A tryptophan on a helix of phosphoglycerate mutase from Actinomycetota marked one side of the site addressed by this 65-residue minibinder. The rest combined helical surface with loops bearing a second tryptophan and several acidic side chains. All structures were computer models, and every effect on binding was predicted from them rather than measured.

Target sequence: MKIFVVRHASAVERFLWDGDDSERPIDEKGVNQSSLIAQYFSTIQISSIFSSMAVRCQQTIWPTARQSGIQVELSDSLFEGSTRQTGDLIEKLLKTENTGSYPILCSHGDVISELIRSLTLSGMQTPKGKGFAKASIWELIFSDGRIEKGFYHESHLN

Starting binder sequence: MKIFEYFVSSFFALFKNSGIPMEIFLKELKKLFKEIKKSNGNKKKEKKAFREFYRRFWYEYIRSP

Predicted starting complex, target first:
Amino acid sequence: MKIFVVRHASAVERFLWDGDDSERPIDEKGVNQSSLIAQYFSTIQISSIFSSMAVRCQQTIWPTARQSGIQVELSDSLFEGSTRQTGDLIEKLLKTENTGSYPILCSHGDVISELIRSLTLSGMQTPKGKGFAKASIWELIFSDGRIEKGFYHESHLN
Amino acid sequence: MKIFEYFVSSFFALFKNSGIPMEIFLKELKKLFKEIKKSNGNKKKEKKAFREFYRRFWYEYIRSP
């Protein structure tokens, strides 16, 4: 079973955005990163796409959703500060029978860093190192409901 | 860098990847320019005009089928 976790792409600088932070959009760099993310998923079959309600998360995964024909499902479990709820969502997804197609979760840096730390403490091997860069992708590989490996990918390095 | 140039550059990138017809983009851009003129140099009002422009683009054109 595989689950992919994506950190939202580069966003408009916070000091330039004086509205609701949840509506703060991705910037020009982030748009380019979102296209690279779609390129990464172009050869992977996707079963579902979940995103934080933050617009920047939705925008990050939008090209991938359009390419795969999968509707984005908004989840409070993926919002900032929701690492425990993200863990619960992952456990729920691991109970579904999926072969050959995999879910994507798009979330925030605080959630992803805490999740990766927790999975590492649970024995996750990281052959390509660790990171949490904006627009990065973690490929999480589970066996019998337990984490085995995580592969880290930065979308700006092509 | 000026706030206007920054937001227009970011917005144009979003538009290029959206599949939205250029006619619709130009129509919305004209509305934005009218609002910027009405703000008469008030930076807070200019930022608000950009916020509303981004919100309409995302919710009305991109997320709406």
């Amino acid at each position: 079973m595989k689950i992919f976790v994506v950190r939202h792409a580069s966003a408009v600088e916070r000091f330039l955005w004086d509205g609701d932070d949840s509506e703060r959009p991705i910037d020009e760099k982030g748009v380019n990163q979102s296209s690279l993310i779609a390129q990464y998923f172009s050869t992977i079959q996707i079963s579902s796409i979940f995103s934080s309600m933050a617009v920047r998360c939705q925008q990050t995964i939008w090209p991938t959703a359009r390419q795969s024909g999968i509707q984005v499902e908004l989840s409070d479990s993926l919002f900032e500060g929701s690492t425990r709820q993200t863990g619960d969502l992952i456990e729920k997804l691991l109970k579904t029978e999926n072969t050959g197609s995999y879910p994507i979760l798009c979330s925030h840096g605080d959630v992803i860093s805490e999740l990766i730390r927790s999975l590492t403490l649970s024995g996750m091997q990281t052959p390509k190192g660790k990171g949490f860069a904006k627009a990065s992708i973690w490929e999480l590989i589970f066996s019998d409901g337990r984490i085995e490996k995580g592969f880290y990918h930065e979308s700006h390095l092509n | 860098m000026k706030i206007f140039e920054y937001f227009v550059s970011s917005f144009f990138a979003l538009f290029k990847n959206s599949g939205i017809p250029m006619e619709i983009f130009l129509k919305e851009l004209k509305k934005l320019f009218k609002e910027i003129k009405k703000s008469n140099g008030n930076k807070k009002k200019e930022k608000k005009a950009f916020r509303e422009f981004y919100r309409r683009f995302w919710y009305e054109y991109i997320r709406s089928p």

In binder helix 1, I3, Y6 and F7 gathered around target L16, S9 and S10 met target E28 and D27, and A13, L14 and N17 surrounded target V31. In helix 3, R51 and R55 formed salt bridges with target D18 and E23, Y54 lay against target W17 and P25, and W58, I62 and R63 contacted target W62. Each variant was built on, and compared with, the best binder so far, called the working design. All substitutions were in the binder.

F33->D/Y61->I ranked far lower than the starting design. Neither F33 in helix 2 nor Y61 in helix 3 had touched the target consistently, yet the variant could not be placed reliably. Losing aromatic side chains, one of them for a charge, may have disturbed the binder's own fold.

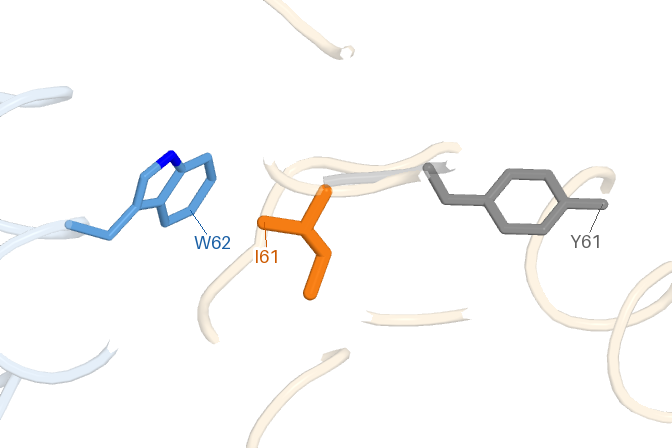
Binder Y61->I near target W62, with the old side chain in gray, the new one in orange and the target in blue. Throughout, dashed lines are the polar contacts of just the one model drawn; some don't hold up in repeat predictions, and the text doesn't count them.

Y59->R was predicted to bind worse. The helix 3 tyrosine had only grazed target E23 and V55. Arginine formed a salt bridge with that glutamate, but binder R63 stopped resting on target W62, suggesting that the new charge pair did not repay the lost packing.

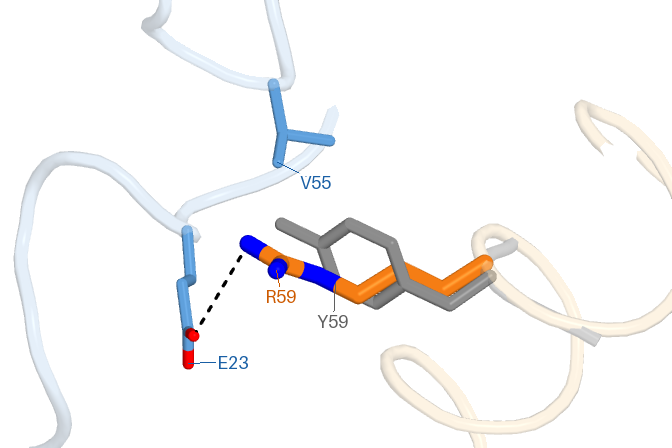
Binder Y59->R beside target E23 and V55.

F11->L/K31->E/R63->E was expected to reduce affinity. Binder positions 11 and 31 made no lasting target contact. R63 had hydrogen-bonded to target Q58 and leaned on target W62, whereas the shorter, acidic glutamate only brushed Q58, a plausible source of the decline. Binder Y6 also lost its hydrogen bond to the backbone of target E13.

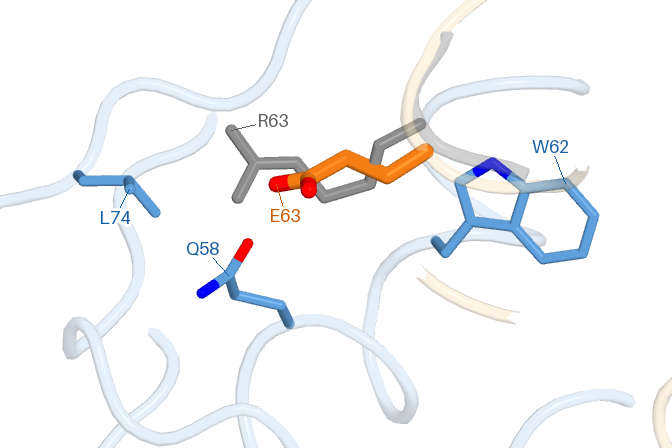
Binder R63->E with target Q58, W62 and L74.

F11->L/Y54->F/R63->K ranked far higher and became the working design. Binder L11 stayed off the interface, F54 kept the packing against target W17 and P25, and K63 preserved the contacts with target Q58 and W62. Binder Y6 again lost its backbone partner. These contacts did not explain the gain, although dropping the tyrosine hydroxyl may have suited the nonpolar tryptophan and proline rings.

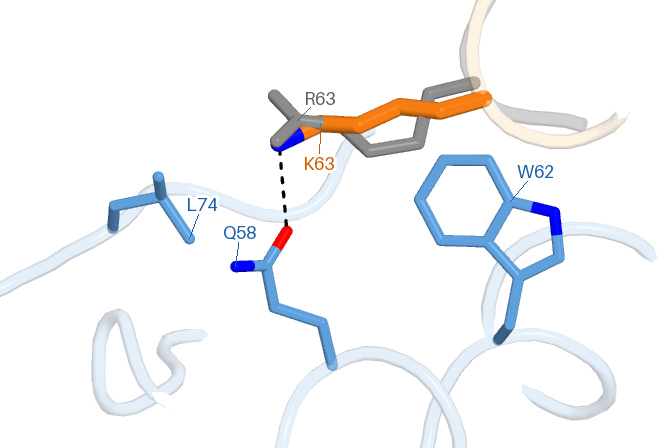
Binder R63->K with target Q58, W62 and L74.

I3->L/F7->W was predicted to be harmful. In helix 1, leucine met target L16 as isoleucine had, while tryptophan retained target V12 and L16 and also reached target W17. Elsewhere, hydrogen bonds were gained, but binder R51 left target G19. The larger ring may have crowded this loop, though its effect was not isolated.

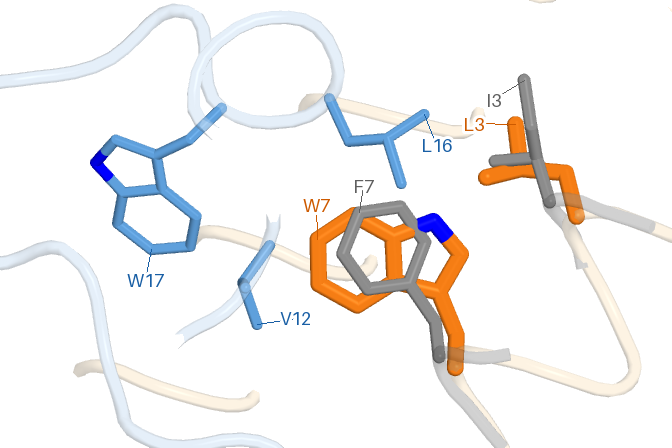
Binder I3->L/F7->W against target V12, L16 and W17.

S10->Q/S39->T/Y59->R was predicted to bind much worse. Binder S10 had hydrogen-bonded to the backbone of target E28; the longer glutamine bonded to that of target I26 instead. Binder Y6 lost target D27 and binder F54 lost target P25, as though the extra length had displaced them. Neither T39 nor R59 engaged the target steadily.

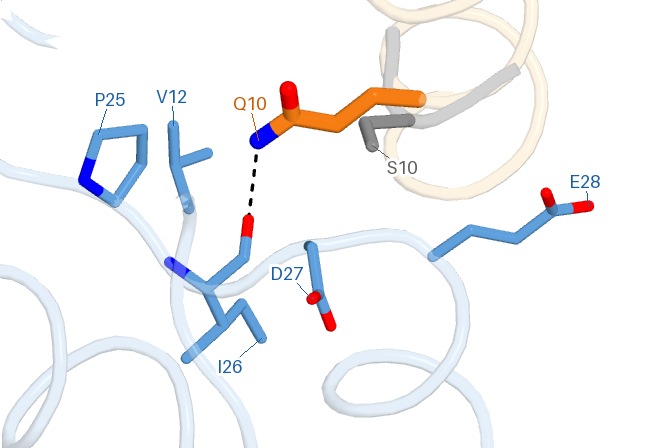
Binder S10->Q among target V12, P25, I26, D27 and E28.

F7->H/S9->K/Y59->R ranked far lower. The more polar histidine kept target V12 but not target L16, lysine gave up the serine's hydrogen bond to target E28, and arginine found no stable partner. Contacts with target V31, E23 and Q58 were also lost elsewhere, so the damage appeared to span both binding helices.

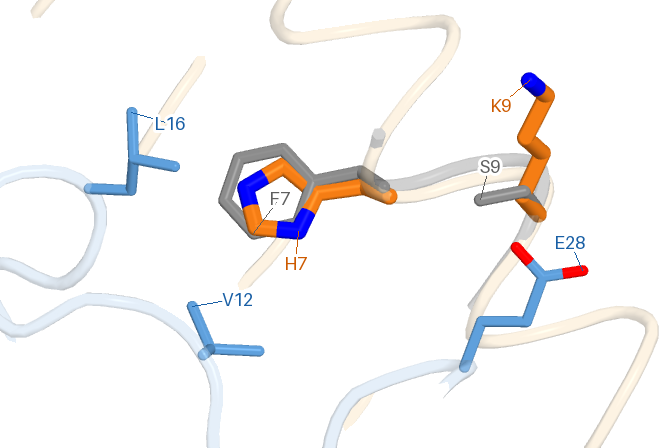
Binder F7->H/S9->K with target V12, L16 and E28.

N17->Q/I62->V was expected to enhance affinity and was carried forward. Binder N17 had rested on target V31. Glutamine, a methylene longer, also reached target P63 and hydrogen-bonded to target S34, S35 and the V31 backbone. Valine met target W62 as isoleucine had. The added reach was a likely contributor, but the substitutions were not separated.

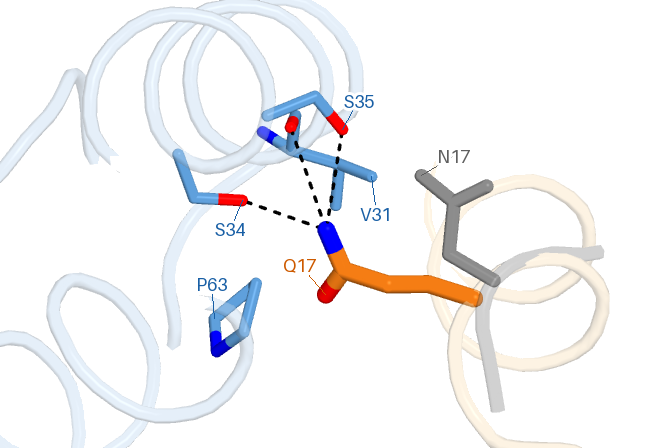
Binder N17->Q among target V31, S34, S35 and P63.

F54->M was predicted to be very harmful. Methionine still touched target W17 and P25, so contact partners alone did not account for the drop. A flexible chain probably matched those rings less well than a flat, rigid phenyl group.

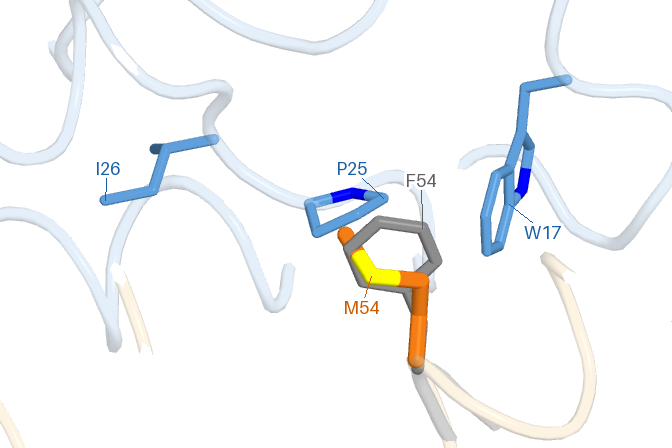
Binder F54->M with target W17, P25 and I26.

S9->K alone was predicted to be harmless but was not kept. The hydrogen bond to target E28 gave way to a glancing contact, with no salt bridge despite the opposite charges. That bond evidently contributed little.

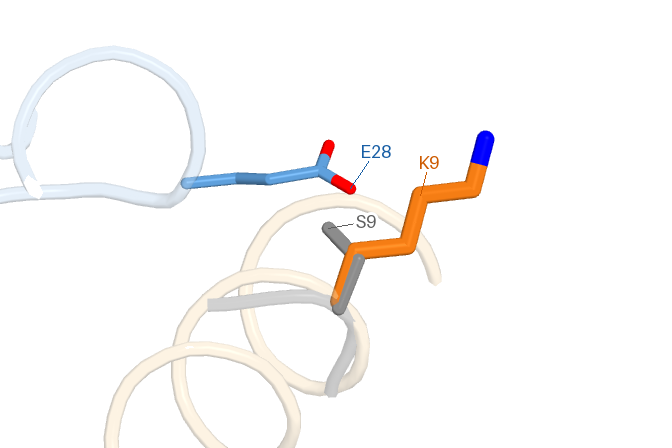
Binder S9->K beside target E28.

Y6->N/Q17->W/R55->S ranked lower. The new tryptophan spread over target V31, Q59, W62 and P63, but the smaller replacements withdrew from the interface. Asparagine lost the tyrosine's hold on target V12 and D27 and scarcely reached target L16, while serine abandoned the salt bridge to target E23. These losses may have outweighed the added packing.

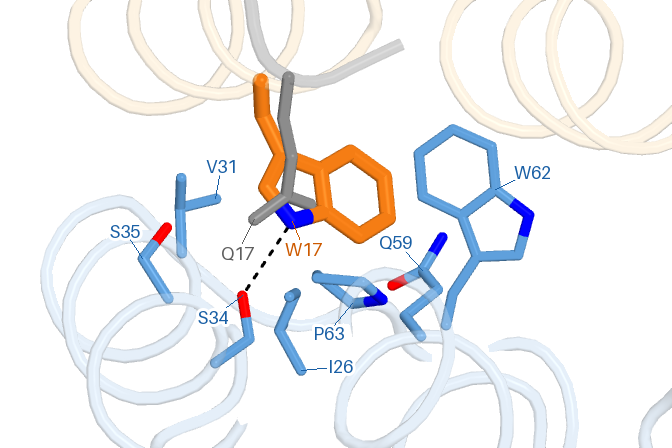
Binder Q17->W among target V31, S34, Q59, W62 and P63.

K31->E/F54->Y was predicted to bind worse. Binder position 31 remained away from the target, and tyrosine contacted target W17 and P25 as phenylalanine had. The result fitted the idea that a hydroxyl was costly on this patch, although the charge reversal in helix 2 could also have mattered.

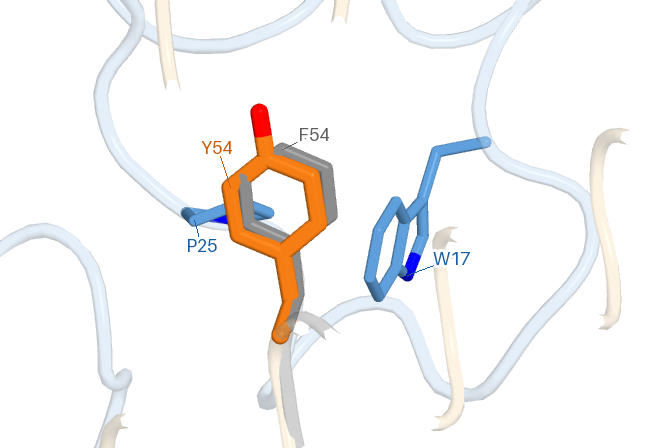
Binder F54->Y against target W17 and P25.

Q17->I ranked about level with the working design, which retained glutamine. Isoleucine gave up the side-chain hydrogen bonds but still covered target V31 and P63, and binder L14 gained contact with target Q59. Nonpolar packing thus seemed able to stand in for the polar network.

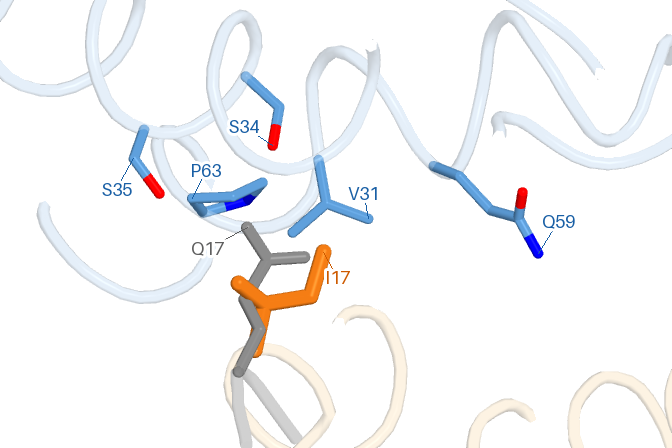
Binder Q17->I with target V31, S34, S35, Q59 and P63.

F7->L was predicted to be helpful and entered the working design. Leucine kept target V12 and released target L16. Binder F54 now reached target V12, and binder K47 engaged target D18 and the F15 backbone, while binder Y6 left V12 and S9 lost its bond to target E28. A smaller hydrophobic residue may have let helix 3 settle closer to the loop.

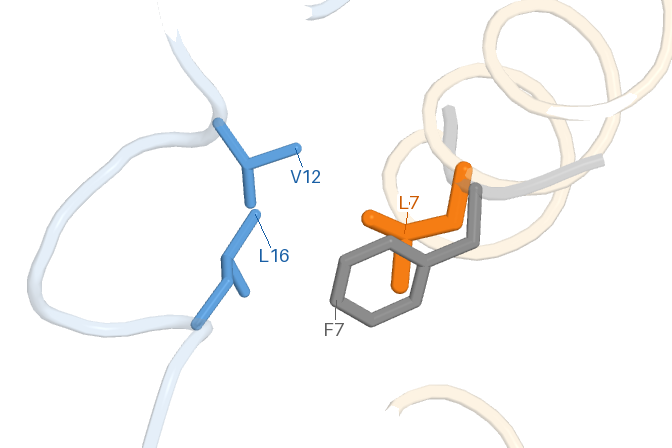
Binder F7->L beside target V12 and L16.

R55->H was expected to leave affinity about unchanged and was not adopted. Histidine only skimmed target E23, with which arginine had formed a salt bridge, and binder Y59 lost its contacts with the same glutamate. This charge pair appeared dispensable, as is common when water competes for both partners.

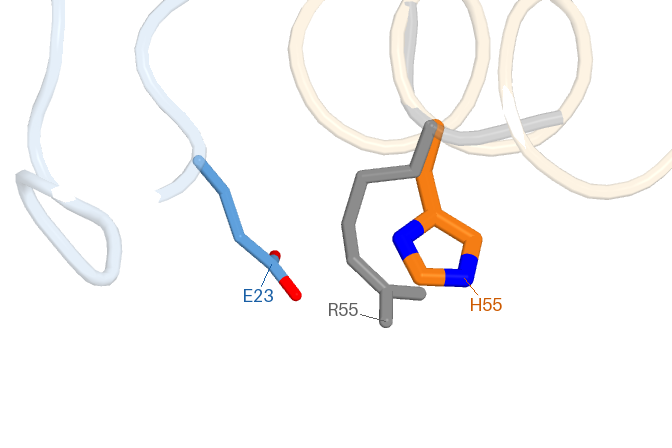
Binder R55->H beside target E23.

S9->D/S10->R/Q17->L ranked far lower, and no dependable binding arrangement emerged. The original residues had faced target D27, E28 and the helix around V31. An aspartate near those acids, or a bulky arginine where serine had approached the backbone, could have dislodged helix 1, but there were no reliable contacts to confirm either.

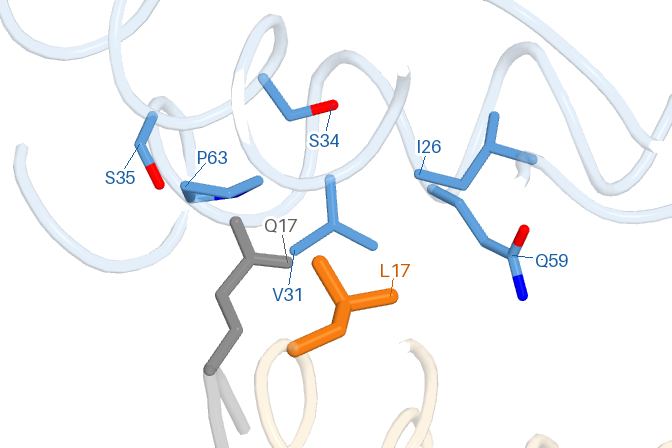
Binder Q17->L with target I26, V31, S34, S35, Q59 and P63.

S18->Q/K47->V/R51->F was expected to reduce affinity sharply. Phenylalanine lay across target L16, W17 and D18 but could not replace the arginine's salt bridge to D18. Valine lost the lysine's hydrogen bond to the target F15 backbone, and binder position 18 lost its backbone bond to target R66. Hydrophobic contact seemed a poor exchange for these polar interactions.

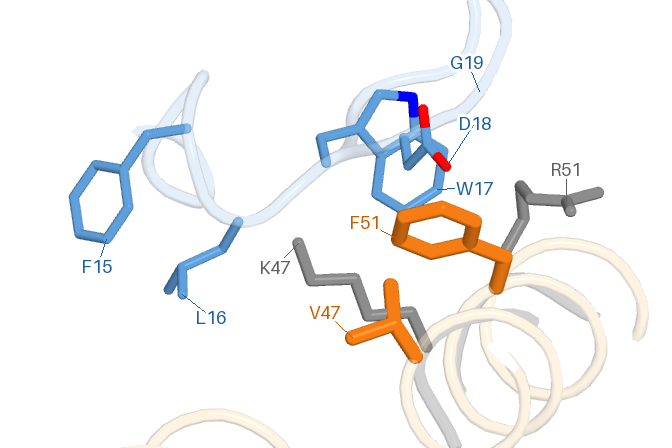
Binder K47->V/R51->F along target F15, L16, W17, D18 and G19.

L14->W/S18->Q was predicted to bind much worse. Tryptophan kept the leucine's contacts with target I26 and V31 and added target Q59, while glutamine still hydrogen-bonded to target R66. The contacts offered no clear cause. Excess bulk was possible, as was a penalty from S18->Q, which the preceding variant shared.

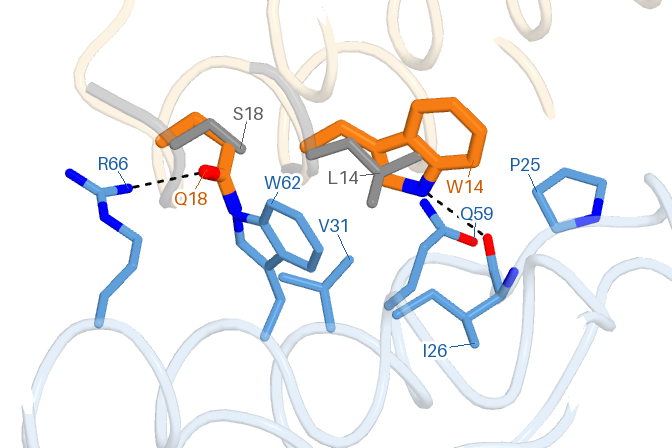
Binder L14->W/S18->Q with target I26, V31, Q59 and R66.

F54->L/V62->E ranked far lower, and the binder took up a different position. Leucine left the phenylalanine's site on target V12, W17 and P25 and merely brushed target V55. Glutamate lost the valine's packing against target W62. Weakening the hydrophobic contacts at both target tryptophans probably unseated helix 3.

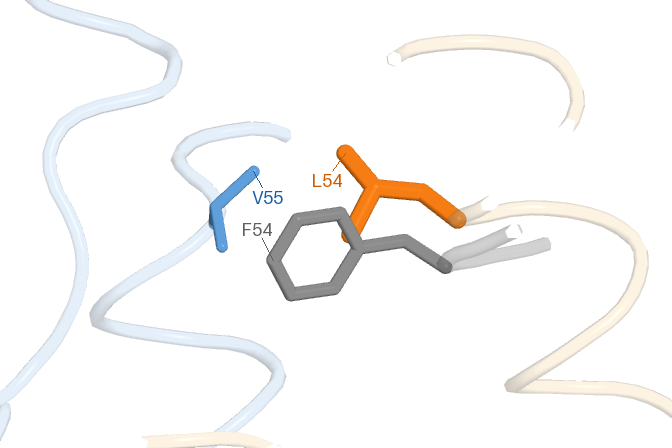
Binder F54->L near target V55, with the old binder superimposed on the new pose.

The best design overall carried F7->L/F11->L/N17->Q/Y54->F/I62->V/R63->K. It ranked far higher than the starting binder, and its interface was modelled with confidence.

Final binder sequence: MKIFEYLVSSLFALFKQSGIPMEIFLKELKKLFKEIKKSNGNKKKEKKAFREFFRRFWYEYVKSP

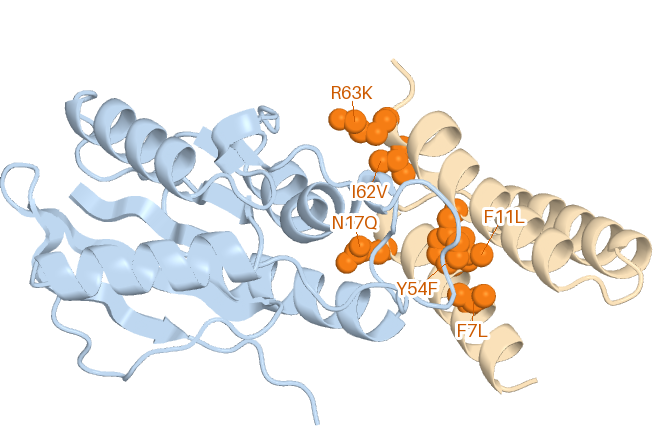
The final complex, with the target in pale blue, the binder in pale orange and side chains that differ from the start as orange spheres.

Taken together, the predictions favored closely fitted hydrophobic side chains at the target's loop. The clearest preferences were for phenylalanine over methionine at binder position 54, against target W17 and P25, and for leucine over phenylalanine at position 7, against target V12. Binder W58, which was never varied, covered target W62 together with V62 and K63. Position 17 accepted glutamine or isoleucine, both spanning target V31 and P63.

Less directly, combined substitutions favored keeping binder Y6 and a small S10 at target D27, L14 on target I26 and V31, S18 by target R66, and the basic K47 and R51 near target D18. Binder positions 9 and 55 tolerated the loss of their polar bonds. The predictions argued against arginine at binder position 59 and, more tentatively, against added bulk at 7, 10, 14 or 18, acidic residues at 62 or 63, and removal of the aromatics at 33 and 61.